Q: The target is a SLAP domain-containing protein from Bacillaceae, possibly just one domain of it: MQQLQFEASWQKSLSAKDRDLIETIFNETRYSGDFPVVFSSIREAINYKKDLLITVLVHNFSSSPLTFENIRLVYLNGQDVLADYTFTLPALIIPPYTSMPWTLIFPEGSYTAATSPLKGRLEIHD

The starting binder is a nanobody, numbered sequentially along its chain: QVKLEESGGGSVQAGGSLRLSCAASGHTSSIVYMGWFRQVPGKEREGVARIRTSDGETWYADSVRDRFTISQDNAKNTVYLQMNSLKLEDTAIYYCTLSQYGVRLRPSLFGVWGQGTQVTVSS

Where do they meet?

A: Mostly through the binder's CDR3 loop. Its Leu98 and Gln100 rest against target Phe35, while Tyr101, Val103 and Leu109 gather around target Ile124. Binder Gly102 and Arg104 hydrogen-bond to the end of the target chain, and Arg106 to the backbone of target Glu69 and Asn70. All structures and outcomes here are computed rather than measured, with each effect drawn from a comparison of predicted interfaces.

Q: With that design as the baseline, what do Leu98Phe, Ser99Thr and Gly111Ser do?

A: Computed binding drops sharply. All three CDR3 positions lie by target Phe35, with Leu98 in closest contact. The variant cannot be placed reliably, so crowding by the larger side chains is only a guess.

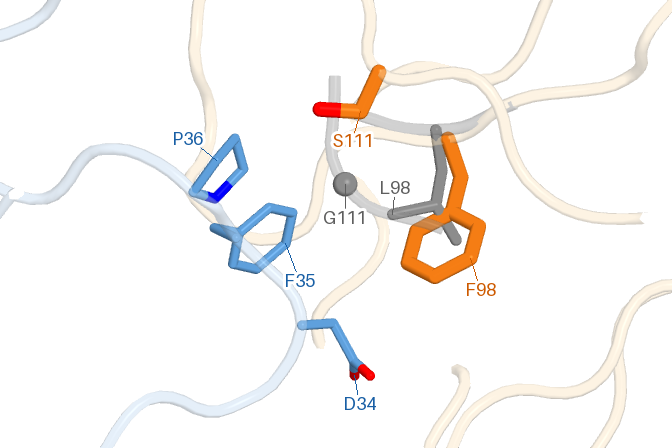
Gly111Ser and Leu98Phe are overlaid on the baseline pose, with old side chains gray, new ones orange, and target Asp34, Phe35 and Pro36 blue. These views use one predicted model apiece and draw its polar contacts as dashes; the discussion ignores those that don't recur across predictions.

Q: What about Leu98Met, Arg104Val and Gly111Asp?

A: This round ranks far worse, with no dependable pose. Valine cannot supply Arg104's side-chain hydrogen bond to target Asp126, and the new aspartate might repel target Asp34, but neither effect is isolated.

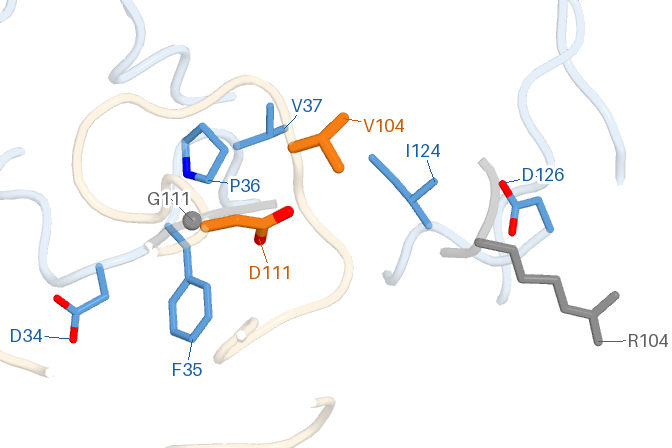
Arg104Val and Gly111Asp are overlaid on the baseline pose near target Asp34 and Asp126.

Q: And Val103Gly alone?

A: It is expected to reduce affinity greatly. Val103 leans on target Ile124, and with glycine no convincing complex emerges. Lost hydrophobic contact or a looser CDR3 could be responsible.

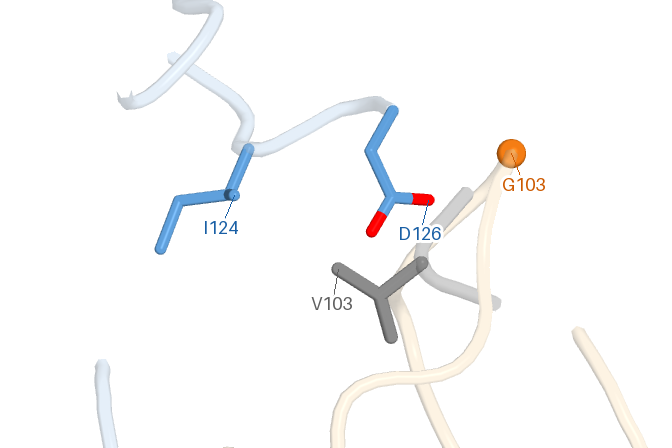
Val103Gly is superimposed on the baseline pose beside target Ile124 and Asp126.

Q: How does Gln100Arg fare?

A: It underperforms badly in silico. Gln100 lies against target Phe35, and the longer, charged arginine may not fit this version of the loop. The variant's placement is too uncertain to tell.

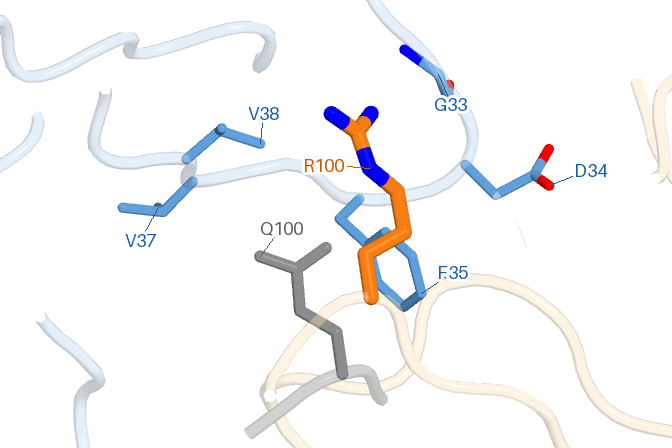
Gln100Arg is shown with target Phe35, Val37 and Val38.

Q: What happens with Ser30Leu, Ser99Arg and Gln100Ala?

A: They are predicted to impair binding severely, and the pose is unresolved. Both serines, Ser30 in CDR1 and Ser99 in CDR3, only graze target Phe35. Enlarging them while trimming Gln100 may spoil the fit around that ring.

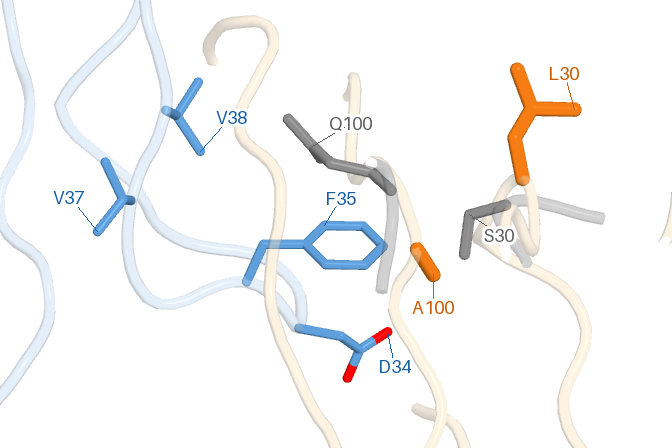
Ser30Leu and Gln100Ala are overlaid on the baseline pose near target Asp34 and Phe35.

Q: And Ser30Tyr, Arg106Tyr and Ser108Ala?

A: The variant ranks much worse and has no trustworthy pose. Arg106 hydrogen-bonds to the backbone of target Glu69 and Asn70 and lies along Ile71. Tyrosine probably cannot reproduce that, though the other mutations may contribute.

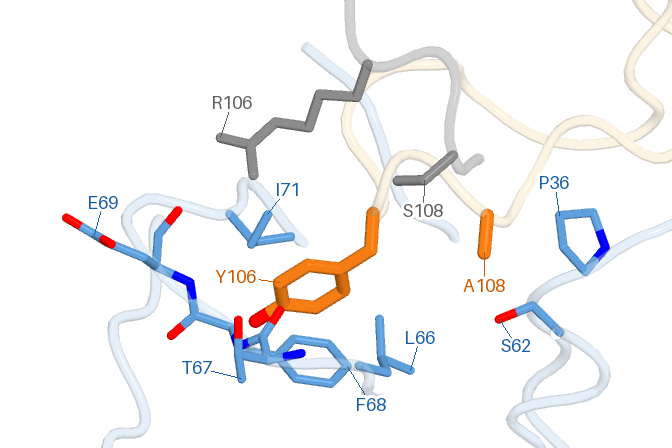
Arg106Tyr and Ser108Ala are superimposed on the baseline pose by target Pro36, Glu69 and Ile71.

Q: What do Leu98Ile and Gly102Asp do?

A: Computed binding goes up, and this becomes the baseline. Ile98 keeps the hydrophobic contact with target Phe35. Asp102 retains glycine's backbone hydrogen bond to target Asp126 but not the one to Ile124. Binder Gln100 gains a bond to the backbone of target Val37, and Arg106 gains a salt bridge to target Asp126, whose backbone loses its bond from Arg104. The benefit may come from this resettling of the loop, and neither mutation can take sole credit.

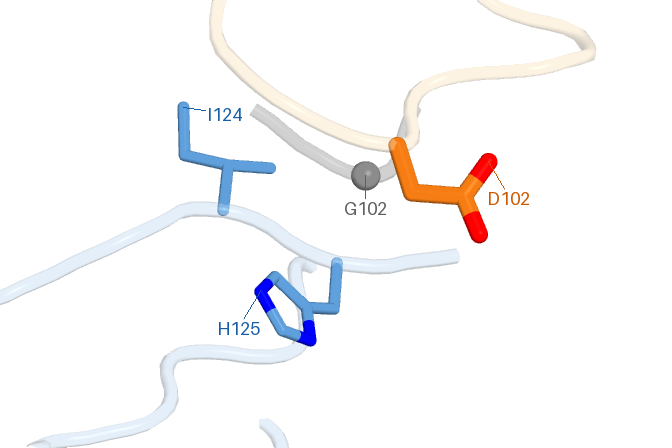
Gly102Asp appears beside target Ile124 and His125.

Q: What about Gln100Arg, Val103Gly and Phe110Tyr together?

A: They outperform the baseline in silico, and all are carried forward. Arg100 gives up the bond to target Val37 but contacts Val38 as well as Phe35. Gly103 loses valine's contact with target Ile124, and Tyr110, like phenylalanine, just brushes target Pro36.

Binder Tyr101 now touches target Val38 and shifts its hydrogen bond from the backbone of Val37 to that of Phe39. Binder Asp102 regains backbone pairing with target Ile124, while the backbones of Arg104 and Leu105 release target Asp126. Two of these mutations rank far worse alone on the starting design, so context matters. Perhaps glycine's flexibility lets this loop accommodate arginine.

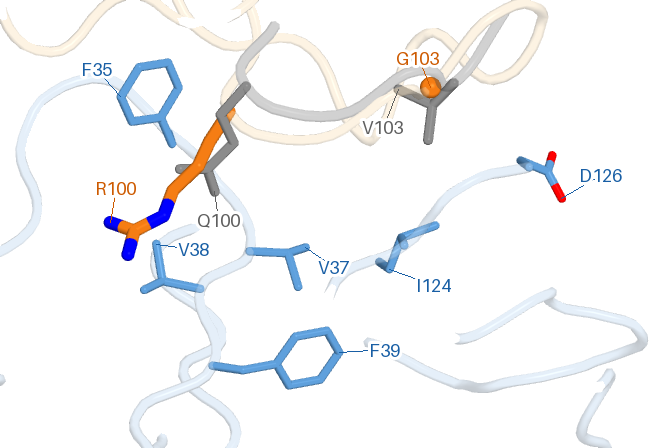
Gln100Arg and Val103Gly are shown with target Phe35, Val38, Ile124 and Asp126.

Q: How do Ile98Glu, Ser99Phe and Val112His fare?

A: A large loss of affinity is expected, and no reliable complex is predicted. Ile98 contacts target Phe35 and Val112 contacts target Asp34. Glutamate would put a negative charge by an aromatic ring and an acid, a plausible but unproven cause.

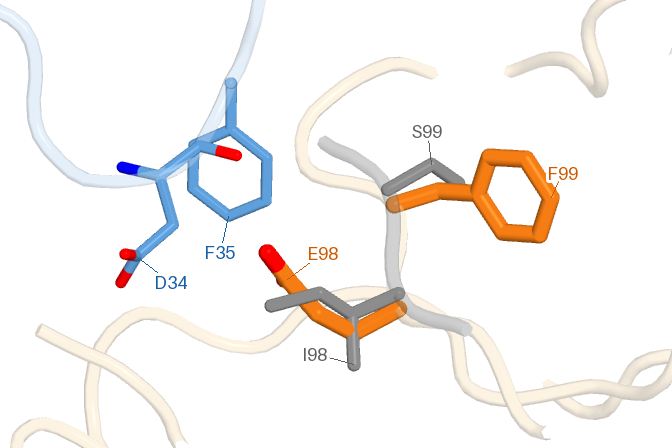
Ile98Glu and Ser99Phe are overlaid on the baseline pose beside target Asp34 and Phe35.

Q: And Val32Pro?

A: It is predicted to improve binding and joins the baseline. Valine at this CDR1 position has no consistent target contact, whereas proline sits against target Phe35. Proline rings pair well with aromatic faces, which may explain the gain. Binder Arg104 also recovers its contact and hydrogen bond with target Asp126, although Ser30, Asp102 and Arg106 lose packing against target Phe35, His125 and Asp126, respectively.

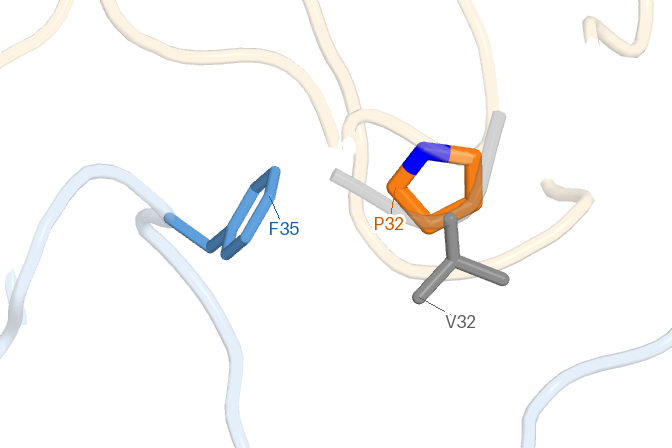
Val32Pro is drawn next to target Phe35.

Q: What comes of Arg104Tyr and Gly111Arg?

A: Computed binding falls steeply. Tyr104 only skims target Asp126, losing arginine's hydrogen bond and a charge suited to that acid. Arg111 makes little contact, and framework Val2 loses its backbone bond to target Asp34. Either mutation could be responsible.

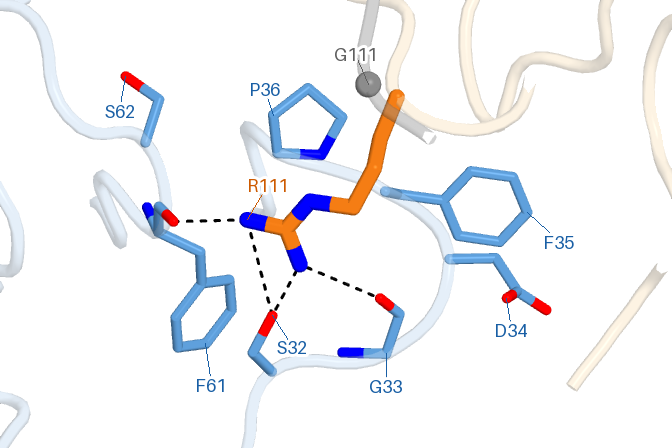
Gly111Arg is shown near target Asp34, Phe35 and Pro36.

Q: And Asp102Thr with Asn replacing Arg104, that is, Arg104Asn?

A: This round ranks far worse. Thr102 touches target His125 but loses the backbone pairing with Ile124 and Asp126, and Asn104 hardly reaches Asp126. Binder Tyr101 leaves target Val38 and moves its hydrogen bond from Phe39 back to Val37. A new contact between binder Leu105 and target Asp126 apparently does not compensate.

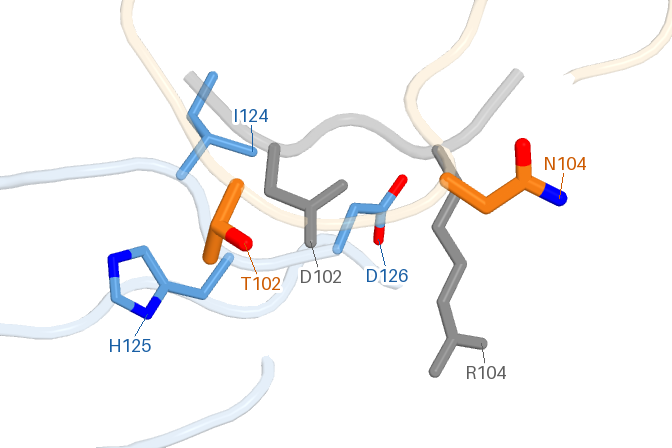
Asp102Thr and Arg104Asn appear with target Ile124, His125 and Asp126.

Q: What does Arg106Lys do?

A: It underperforms in silico. Lysine keeps the hydrogen bonds to target Glu69 and Asn70, the contact with Ile71 and the salt bridge to Asp126, so the contacts do not explain the decline.

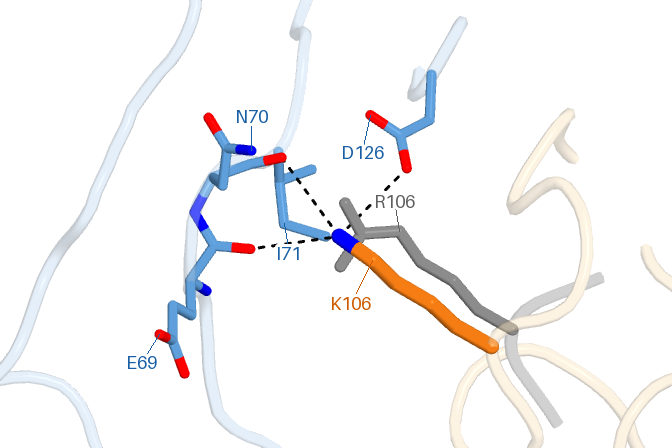
Arg106Lys is shown among target Glu69, Asn70, Ile71 and Asp126.

Q: How about Asp102Val, Ser108Thr and Tyr110Ala?

A: They are predicted to impair binding greatly, leaving no credible pose. Ser108 and Tyr110 touch the target only lightly, whereas Asp102 pairs with its backbone. Valine, beta-branched like threonine, may disturb that pairing, though neither replacement is tested alone.

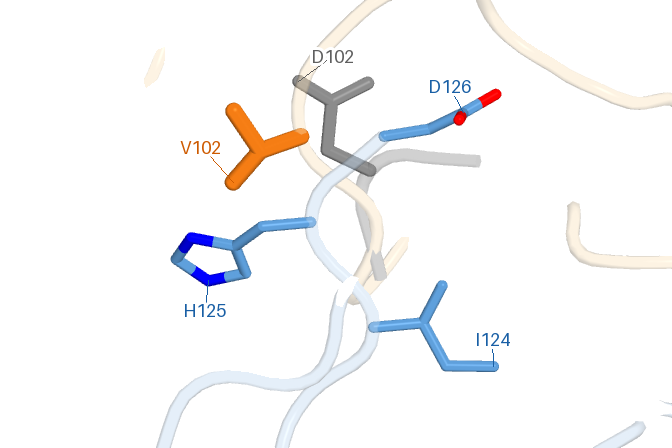
Asp102Val is drawn beside target Ile124, His125 and Asp126.

Q: And Ser30Ala, Leu109Phe and Tyr110Leu?

A: The variant ranks much worse. Phe109 keeps leucine's contacts with target Val37 and Ile124 and adds Leu66 and Ile71, while Ala30 and Leu110 make no lasting contact. Binder Val2 and Val112 let go of target Asp34 as Thr28 bonds to it. This suggests a shift in the binder's seating that the extra packing does not repay.

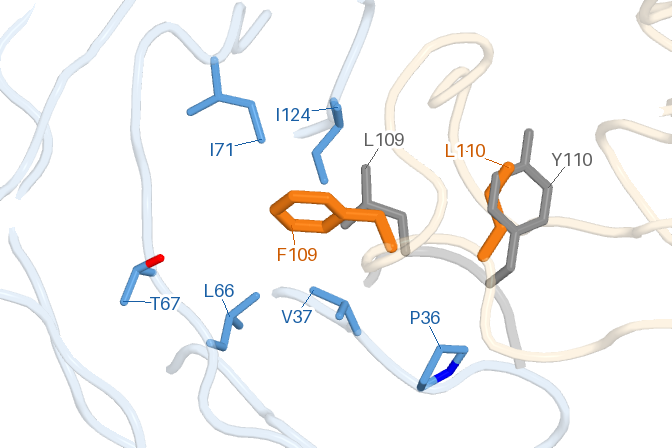
Leu109Phe and Tyr110Leu appear with target Pro36, Val37, Leu66, Ile71 and Ile124.

Q: What about Arg100Leu, Asp102Glu and Leu109Gly?

A: Computed binding goes far down, with no settled pose. Glycine removes the side chain that meets target Val37 and Ile124. The other mutations may disturb Arg100's fit against target Phe35 and Val38 and Asp102's backbone pairing, but the effects cannot be separated.

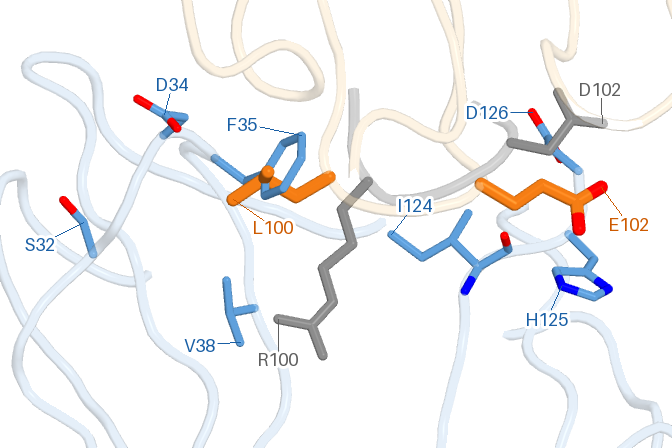
Arg100Leu and Asp102Glu are overlaid on the baseline pose near target Phe35, Val38, Ile124 and Asp126.

Q: Which design ranks best overall?

A: The one carrying Val32Pro, Leu98Ile, Gln100Arg, Gly102Asp, Val103Gly and Phe110Tyr. It ranks far better than the start and has a confidently predicted interface: QVKLEESGGGSVQAGGSLRLSCAASGHTSSIPYMGWFRQVPGKEREGVARIRTSDGETWYADSVRDRFTISQDNAKNTVYLQMNSLKLEDTAIYYCTISRYDGRLRPSLYGVWGQGTQVTVSS

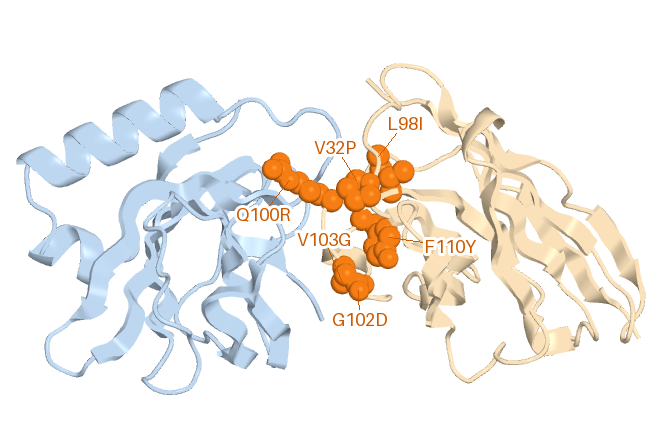
The whole final complex shows the target in pale blue, the binder in pale orange and the mutated side chains as orange spheres.

Q: So what does this target want from a binder?

A: The predictions favor compact nonpolar side chains around target Phe35, supplied by binder Pro32 and Ile98, with the long Arg100 extending to target Val38. Aromatic Tyr101 and aliphatic Leu109 cover the hydrophobic strands around target Ile124, while binder Val2 and Val112 hold target Asp34.

They also favor hydrogen bonds to the target's exposed backbone. Binder Asp102 pairs with target Ile124 and Asp126, Arg104 bonds to Asp126, and Arg106 reaches Glu69 and Asn70 while forming a salt bridge with Asp126.

They disfavor even lysine at binder position 106, along with the combinations that replace Arg104, Asp102 or Leu109, enlarge Ser99 or Gly111, or put a charge at 98. Arg100 and Gly103 are favored only as part of a combination in the remodelled loop, so neither should be assumed to help alone.